The target is formylmethanofuran dehydrogenase from Candidatus Methanollivieraceae, possibly one domain of it: MTFDLTIVTYEDRDIFREEDIFSESYIERAAVIELDEEEMKRYGVSEGENILLHNDDGEVVVKVKRSEEEGGGIGYMPRSPWSSILLSEETKGGILGYKHIKVNAKKTNAPVTDLKVLFK
The starting binder is a 121-residue nanobody, numbered straight along the chain rather than by an antibody scheme: QVQLQESGGGLVQPGGSLRLSCAASGRTIRRFFVSWFRQAPGKEREFVAVAIPNTDMIFYADSVQGRFTVSRDDAKNTVYLQMNSLKPEDTAVYYCAILDVRLVLDGEAYWGQGTQVTVSA

The site on the target combined an oily patch with a rim of charge. I85, L115, L118 and F119 formed much of the patch, with F16, I21, F22 and P81 extending it. Around it lay the acids D56, D57, E59 and E89, plus the basic R79. In the starting binder, F33 (CDR1) packed on I85 and L115, while S35, F37, A97, L99, A109 and W111 lay against F119. R30 and R31 paired with E89, D56 with R79, and F59 packed on I21 and P81. Structures and outcomes alike were computed: each change was judged by how convincing a structure prediction model found the resulting interface, and nothing was measured.

Variant E108L on the binder; predicted affinity increased relative to the starting design, so L108 was carried forward. Position 108 is in CDR3, where E108 had come only marginally near the target's L118. L108 made no lasting contact either, so contacts don't explain the gain. Removing a negative charge beside an oily surface may have helped.

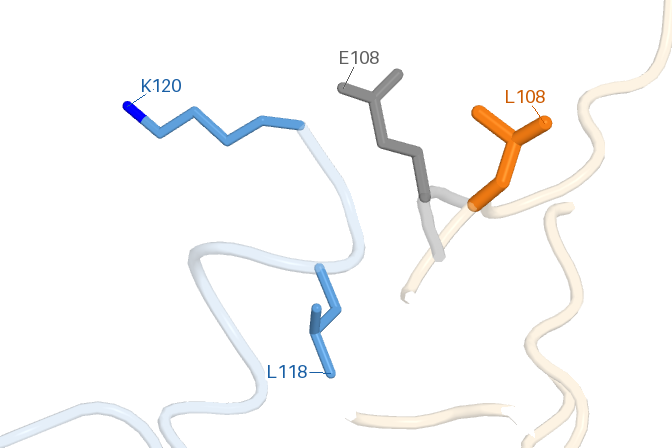
E108L in CDR3, with the old side chain in gray, the new one in orange, and the target's L118 and K120 in blue. Here and below, any dashes link polar atoms that lie close in one sampled model; the text follows the consensus of the predictions, so the two can differ.

With R31Y, A97G, V104F and L105A introduced together, the predicted affinity of the binder for the target fell by a wide margin, and the current lead stayed. R31 (CDR1) had paired with D57 and E89. In CDR3, A97 had packed on F119, V104 on I85 and L118, and L105 on E59 and V61. The model settled on no reliable placement for the variant, so its new contacts can't be read. Tyrosine can't replace arginine's charge, but the four changes can't be separated.

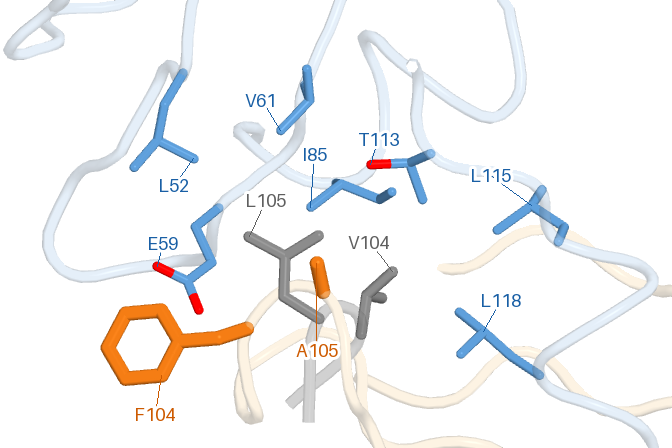
V104F and L105A laid onto the earlier design's pose, near the target's I85, L118, E59 and V61.

Modelling R30Y, P53A, T55V and G107L as a set suggested much poorer binding to the target, and none was kept. Y30 (CDR1) packed on E89 and K92 but lost R30's salt bridge, and the neighboring R31 lost its own pairing with E89. In CDR2, A53 gave up a marginal contact with S84, while V55 packed on R79 and S84 and its backbone hydrogen-bonded to R79. L107 (CDR3) gained packing on L118. The lost charge pairing at E89 probably outweighed these gains, though no single change was isolated.

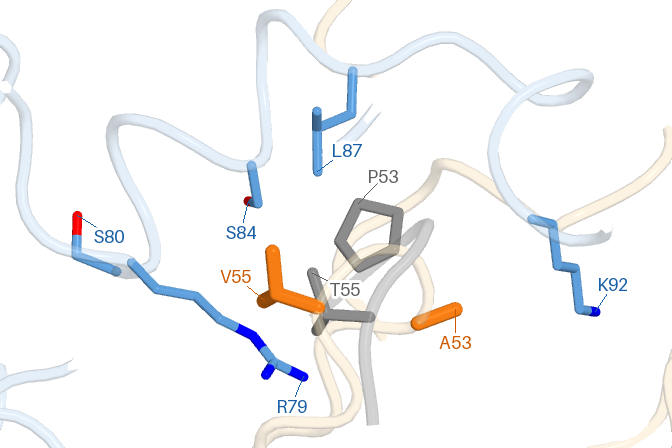
T55V and P53A in CDR2, near the target's R79, S84 and L87.

Put simply, N54K was predicted to make this binder stick to the target just as before, so the current lead kept N54. This CDR2 residue had packed on L87. K54's side chain hydrogen-bonded to the backbone of S84, I85 and L87, and it packed on L87 and E89. The added contacts brought no predicted gain in this background, and they don't show why.

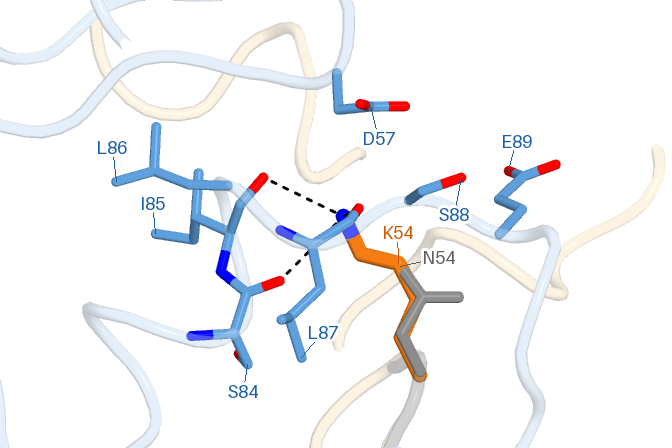
N54K in CDR2, near the target's S84, I85, L87 and E89.

Introduce R30S, M57L, L103V and L108Y together and what you got was no predicted shift in binding; the lead was unchanged. S30 kept a hydrogen bond to E89 in place of the salt bridge. L57 (CDR2) held M57's packing on F16, R79 and S80, and position 103 touched nothing before or after. Y108 packed on L118 and hydrogen-bonded to its backbone. The binder also shifted, with F33 trading L115 for L118 and both S35 and A97 leaving F119. Gains and losses may have offset each other.

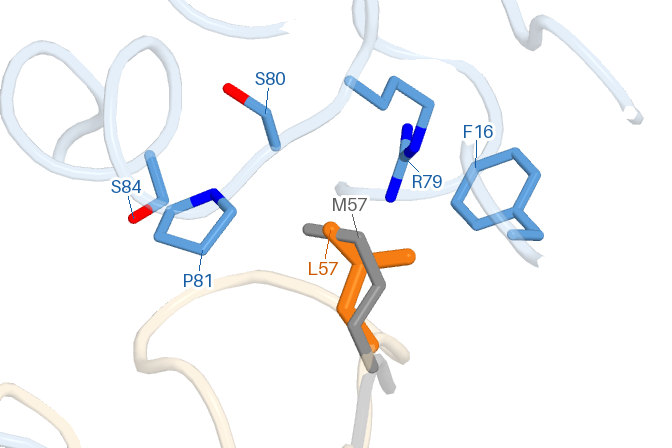
M57L in CDR2, near the target's F16, R79 and S80.

What A109I produced, where the target was concerned, was unaltered binding by prediction, and A109 stayed in the lead. A109 sits in CDR3 and had packed on F119; the bulkier I109 packed on V117 instead. S35 gained a hydrogen bond to the backbone of L118, but S35, A97 and L99 all lost their packing on F119. One oily contact had replaced another, which may be why little changed.

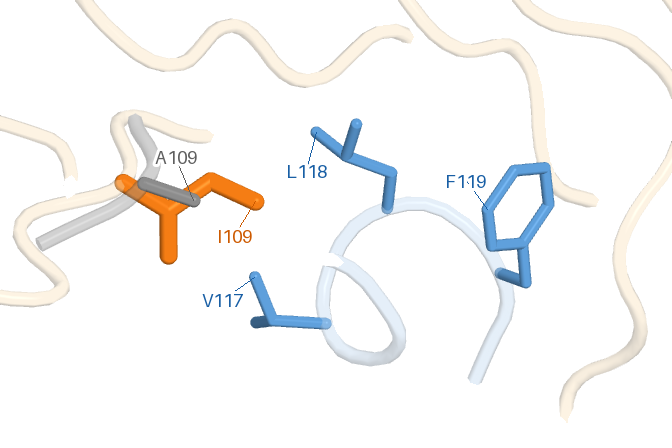
A109I in CDR3, near the target's V117, L118 and F119.

Variant S35D on the binder; predicted affinity decreased sharply relative to the current lead, which kept S35. In CDR1, this small residue had packed on the target's F119. With D35 the model no longer gave a dependable pose, so the new contacts are unknown. A negative charge placed against an aromatic ring, with little room for water, is a likely cause.

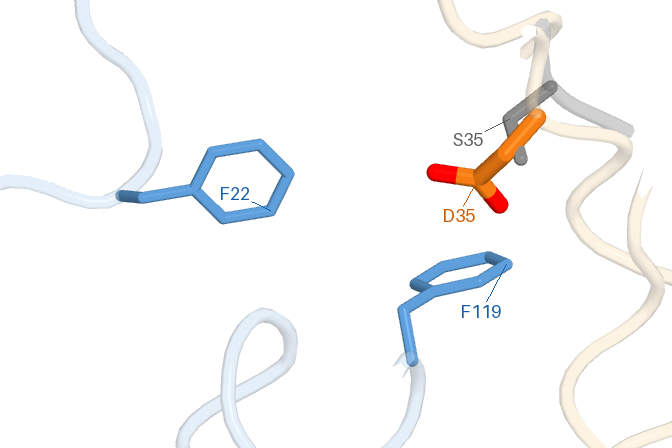
S35D laid onto the earlier design's pose, near the target's F22 and F119.

With R30H, L99I, V101S and R102K introduced, the affinity of the binder for the target was predicted to rise, and all four were carried forward. H30 came only loosely near E89, where R30 had formed a salt bridge. In CDR3, I99 kept L99's packing on L118 and F119, S101 mostly gave up V101's packing on I85, and K102 kept R102's packing on D57 while hydrogen-bonding to the backbone of D56. L108 also packed on K120. K102 suits this acidic edge, but the gain belongs to the set.

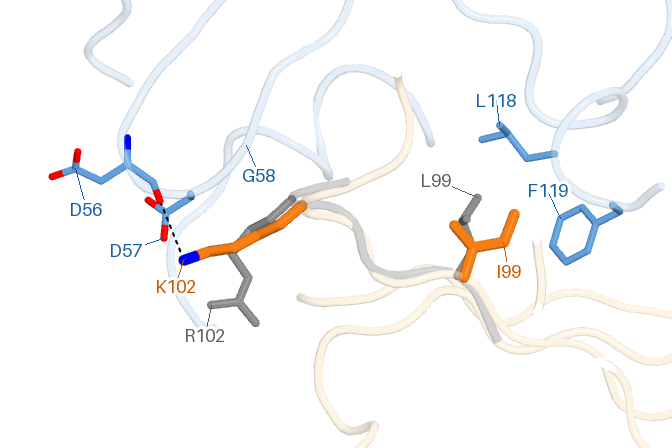
L99I and R102K in CDR3, near the target's D56, D57, L118 and F119.

Modelling R31I, S35R, T55P and L108I together suggested far poorer binding to the target, and the lead stood. R31 had paired with D57 and hydrogen-bonded to the backbone of L87; I31 only packed on E89. R35 left F119 for L118 and the backbone of V117, P55 packed on F16 and R79 instead of S84, and I108 lost L108's contact with K120. The binder moved, and D56 lost its salt bridge with R79. Losing charge pairs at the rim probably hurt, but the blame can't be divided.

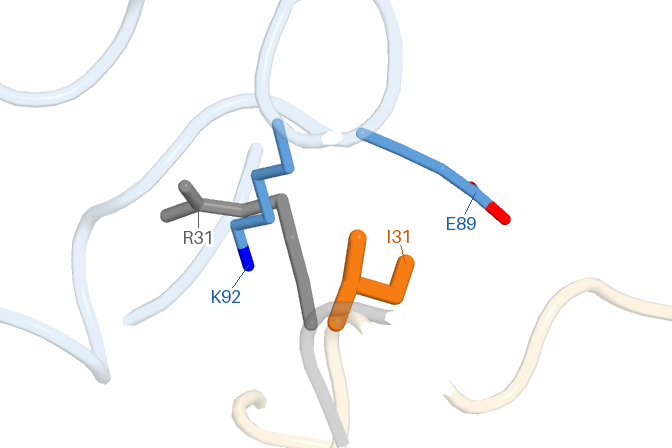
R31I in CDR1, with the old binder laid onto the new pose, near the target's E89 and K92.

Put simply, L108V was predicted to make this binder stick to the target less tightly, so L108 remained. In CDR3, L108 had packed on K120, and the shorter V108 reached nothing steadily. F37 took up packing on K120, but F33 left L115, S35 left F119, and R31 lost its hydrogen bond to the backbone of L87. The smaller side chain may simply have been too short to hold its contact.

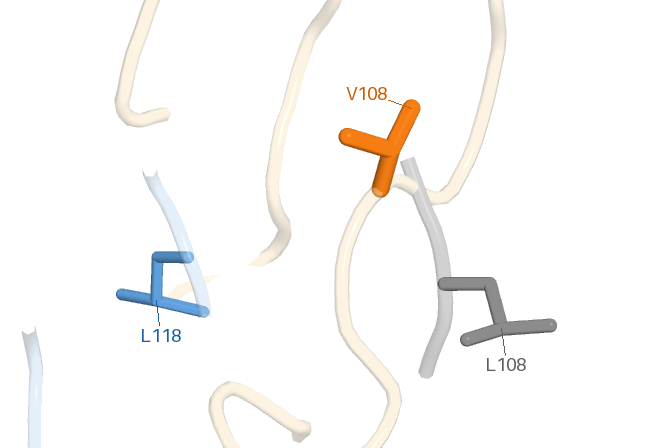
L108V in CDR3, with the old binder laid onto the new pose, near the target's L118.

Introduce N54K into this lead and what you got was a predicted improvement in binding, so K54 was carried forward. N54 had packed on L87 and hydrogen-bonded to the backbone of S84. K54 hydrogen-bonded to the backbone of S84, I85 and L87 and packed on I85, L87 and E89, although R31 lost its salt bridge with D57. The same change had made no difference earlier, when position 30 was arginine. With histidine there, a positive charge near E89 may have counted for more, though three other residues also differed.

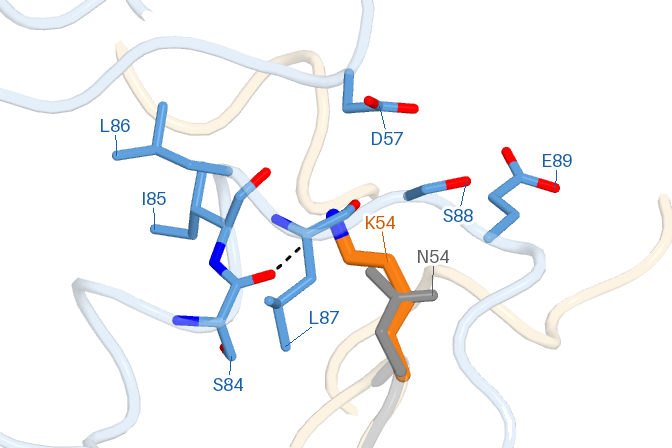
N54K in CDR2 of the later lead, near the target's S84, I85, L87 and E89.

What I29V produced, where the target was concerned, was unaltered binding by prediction, and I29 was retained. This CDR1 residue touched the target neither before nor after. K102 regained packing on D57, while D106 came near E59, an acid beside an acid. Swapping one oily side chain for a slightly smaller one away from the interface would be expected to matter little.

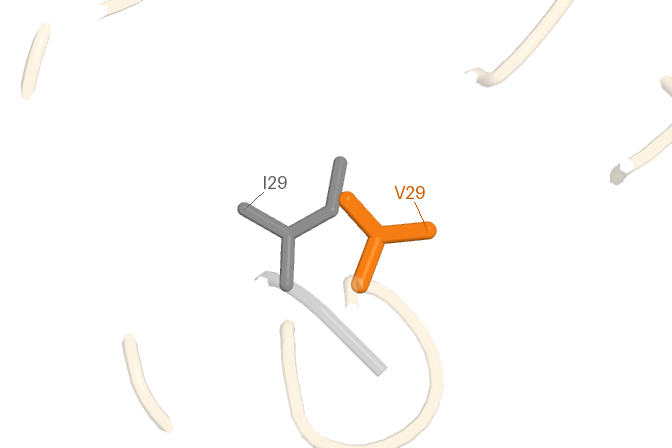
I29V in CDR1, with no target residue close enough to be drawn.

Variant F33S, S35T, T55V and I98Y on the binder; predicted affinity decreased greatly relative to the current lead, which was left as it was. F33 had packed on P81, I85 and L115, S35 had packed on F119, and T55 had only skimmed R79, S84 and L87. I98 (CDR3) had no steady contact. The variant's pose was too uncertain to read. Serine is too small and polar to replace F33's ring in an oily pocket, a plausible contributor among four changes.

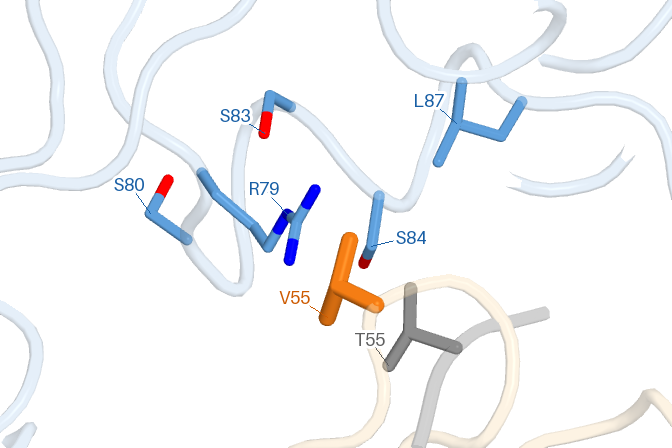
T55V in CDR2, near the target's R79, S84 and L87.

With H30R, K54Y, I99L and K102R introduced, the predicted affinity of the binder for the target fell steeply, and none was kept. R30 formed a salt bridge with E89 and R102 one with D57, yet R31 lost its own with E89. Y54 packed on L87, S88, E89 and K92 but lost K54's hydrogen bonds to the backbone of S84, I85 and L87. L99 kept L118 but not F119. Losing lysine's polar contacts may have cost more than the new salt bridges returned; the set leaves that open.

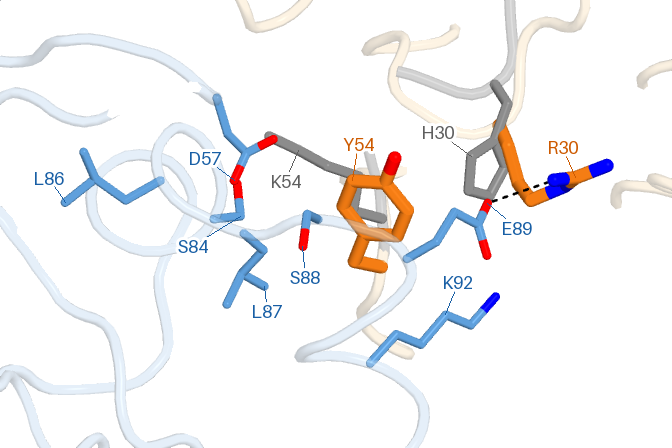
K54Y and H30R, near the target's S84, L87, E89 and K92.

Modelling F33W suggested much poorer binding to the target, so F33 stayed. W33 kept the packing on P81, I85 and L115 and added L118. Meanwhile K54, in CDR2, lost its packing on I85 and its hydrogen bonds to the backbone of S84 and I85. The larger ring system may have disturbed its surroundings, since its own contacts were not reduced.

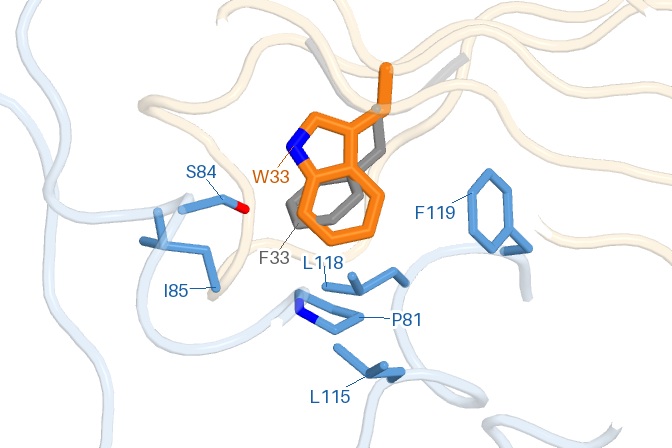
F33W in CDR1, near the target's P81, I85, L115 and L118.

Put simply, K102Y was predicted to make this binder stick to the target far less tightly, and K102 was retained. In CDR3, K102 had hydrogen-bonded to the backbone of D56. Y102 packed on D57 and G58 instead, and the binder shifted: S35 and A97 left F119, and K54 left I85. Losing a positive charge beside two acids is a reasonable explanation.

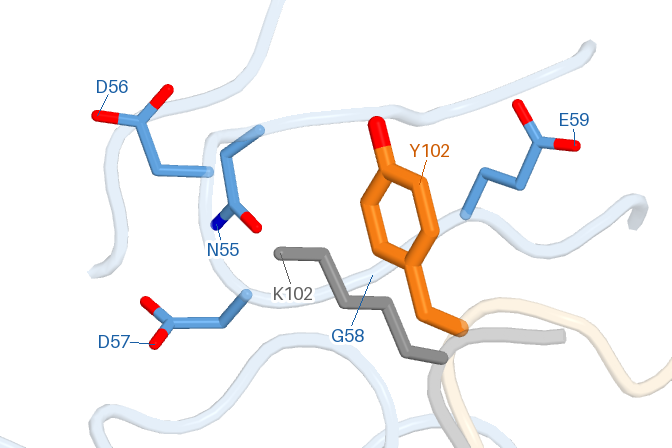
K102Y in CDR3, near the target's D56, D57 and G58.

Introduce F59W and what you got was no predicted shift in binding, so the lead kept F59. This CDR2 residue packed on I21 and P81. W59 did the same, added Y26, and hydrogen-bonded to the backbone of E19, while M57 lost F16. Both residues are large and aromatic, which probably explains why either was accepted.

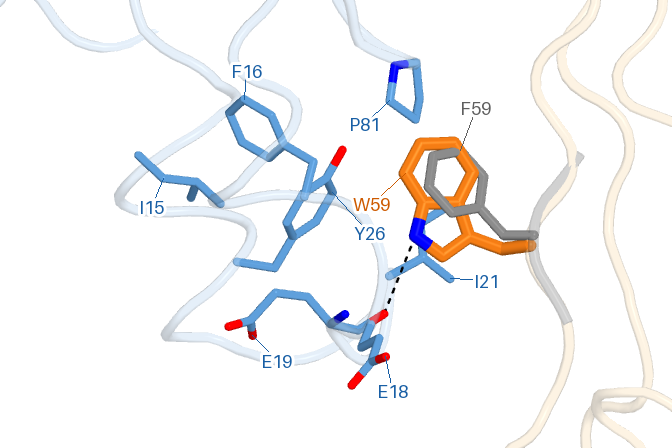
F59W in CDR2, near the target's E19, I21, Y26 and P81.

What M57L, I99P, V104I and A109S produced together, where the target was concerned, was much weaker binding by prediction, and the lead was unchanged. L57 kept F16 but lost R79 and S80. P99 and I104 were left with only marginal contacts where I99 had packed on L118 and F119, and V104 on I85 and L118. S109 lost A109's packing on F119 and the backbone pairing with L118. Thinner oily packing from CDR3 probably contributed, though no one change can be singled out.

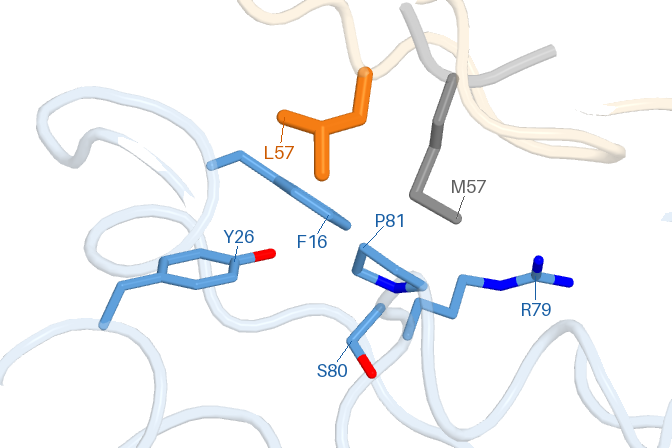
M57L in CDR2, near the target's F16, R79 and S80.

The best design overall carried R30H, N54K, L99I, V101S, R102K and E108L, and its predicted affinity was far above the starting design's: QVQLQESGGGLVQPGGSLRLSCAASGRTIHRFFVSWFRQAPGKEREFVAVAIPKTDMIFYADSVQGRFTVSRDDAKNTVYLQMNSLKPEDTAVYYCAIIDSKLVLDGLAYWGQGTQVTVSA

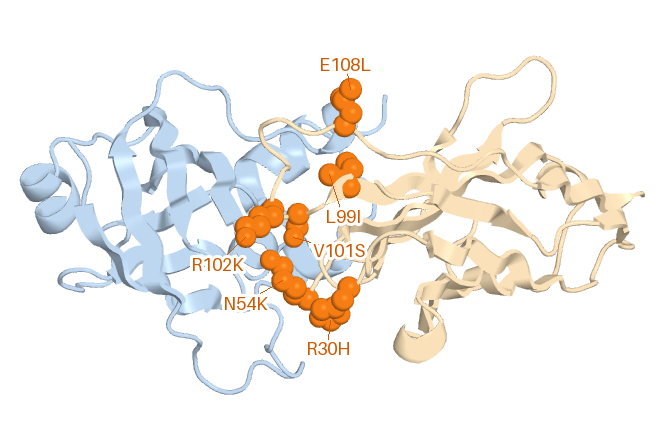
The whole final complex, with the target in pale blue, the binder in pale orange, and the side chains that differ from the start as orange spheres.

For this target, the predictions favor a binder with an oily, closely fitted center and positive charge at the acidic edges. Position 33 wants phenylalanine, against P81, I85 and L115: tryptophan alone was much worse, and serine failed within a set. Position 35, facing F119, wants a small uncharged residue. Aspartate alone was strongly unfavorable, and arginine and threonine appeared only in failed sets. Position 59 wants a large aromatic, with phenylalanine and tryptophan about equal.

In CDR3, isoleucine or leucine at 99 and valine at 104 suit L118 and its neighbors. The evidence against proline at 99, and against phenylalanine or isoleucine at 104, comes only from grouped changes. Alanine at 109 can give way to isoleucine, while serine there is doubtful. At 108, leucine was favored over glutamate and, in a later lead, over valine.

At the rim, lysine suits 102, beside D56 and D57; tyrosine there was far worse, and arginine remains unresolved. Lysine at 54 offers polar contacts along S84 to L87 and a positive charge near E89, but its benefit depended on the background. Arginine at 31 is best kept, since tyrosine and isoleucine appeared only in sets that did badly. Position 30 is less clear: histidine belonged to an improved set and serine to a neutral one, so a salt bridge there does not seem essential. The main things to avoid are a negative charge against F119, the loss of positive charge beside the acids, and extra bulk at 33.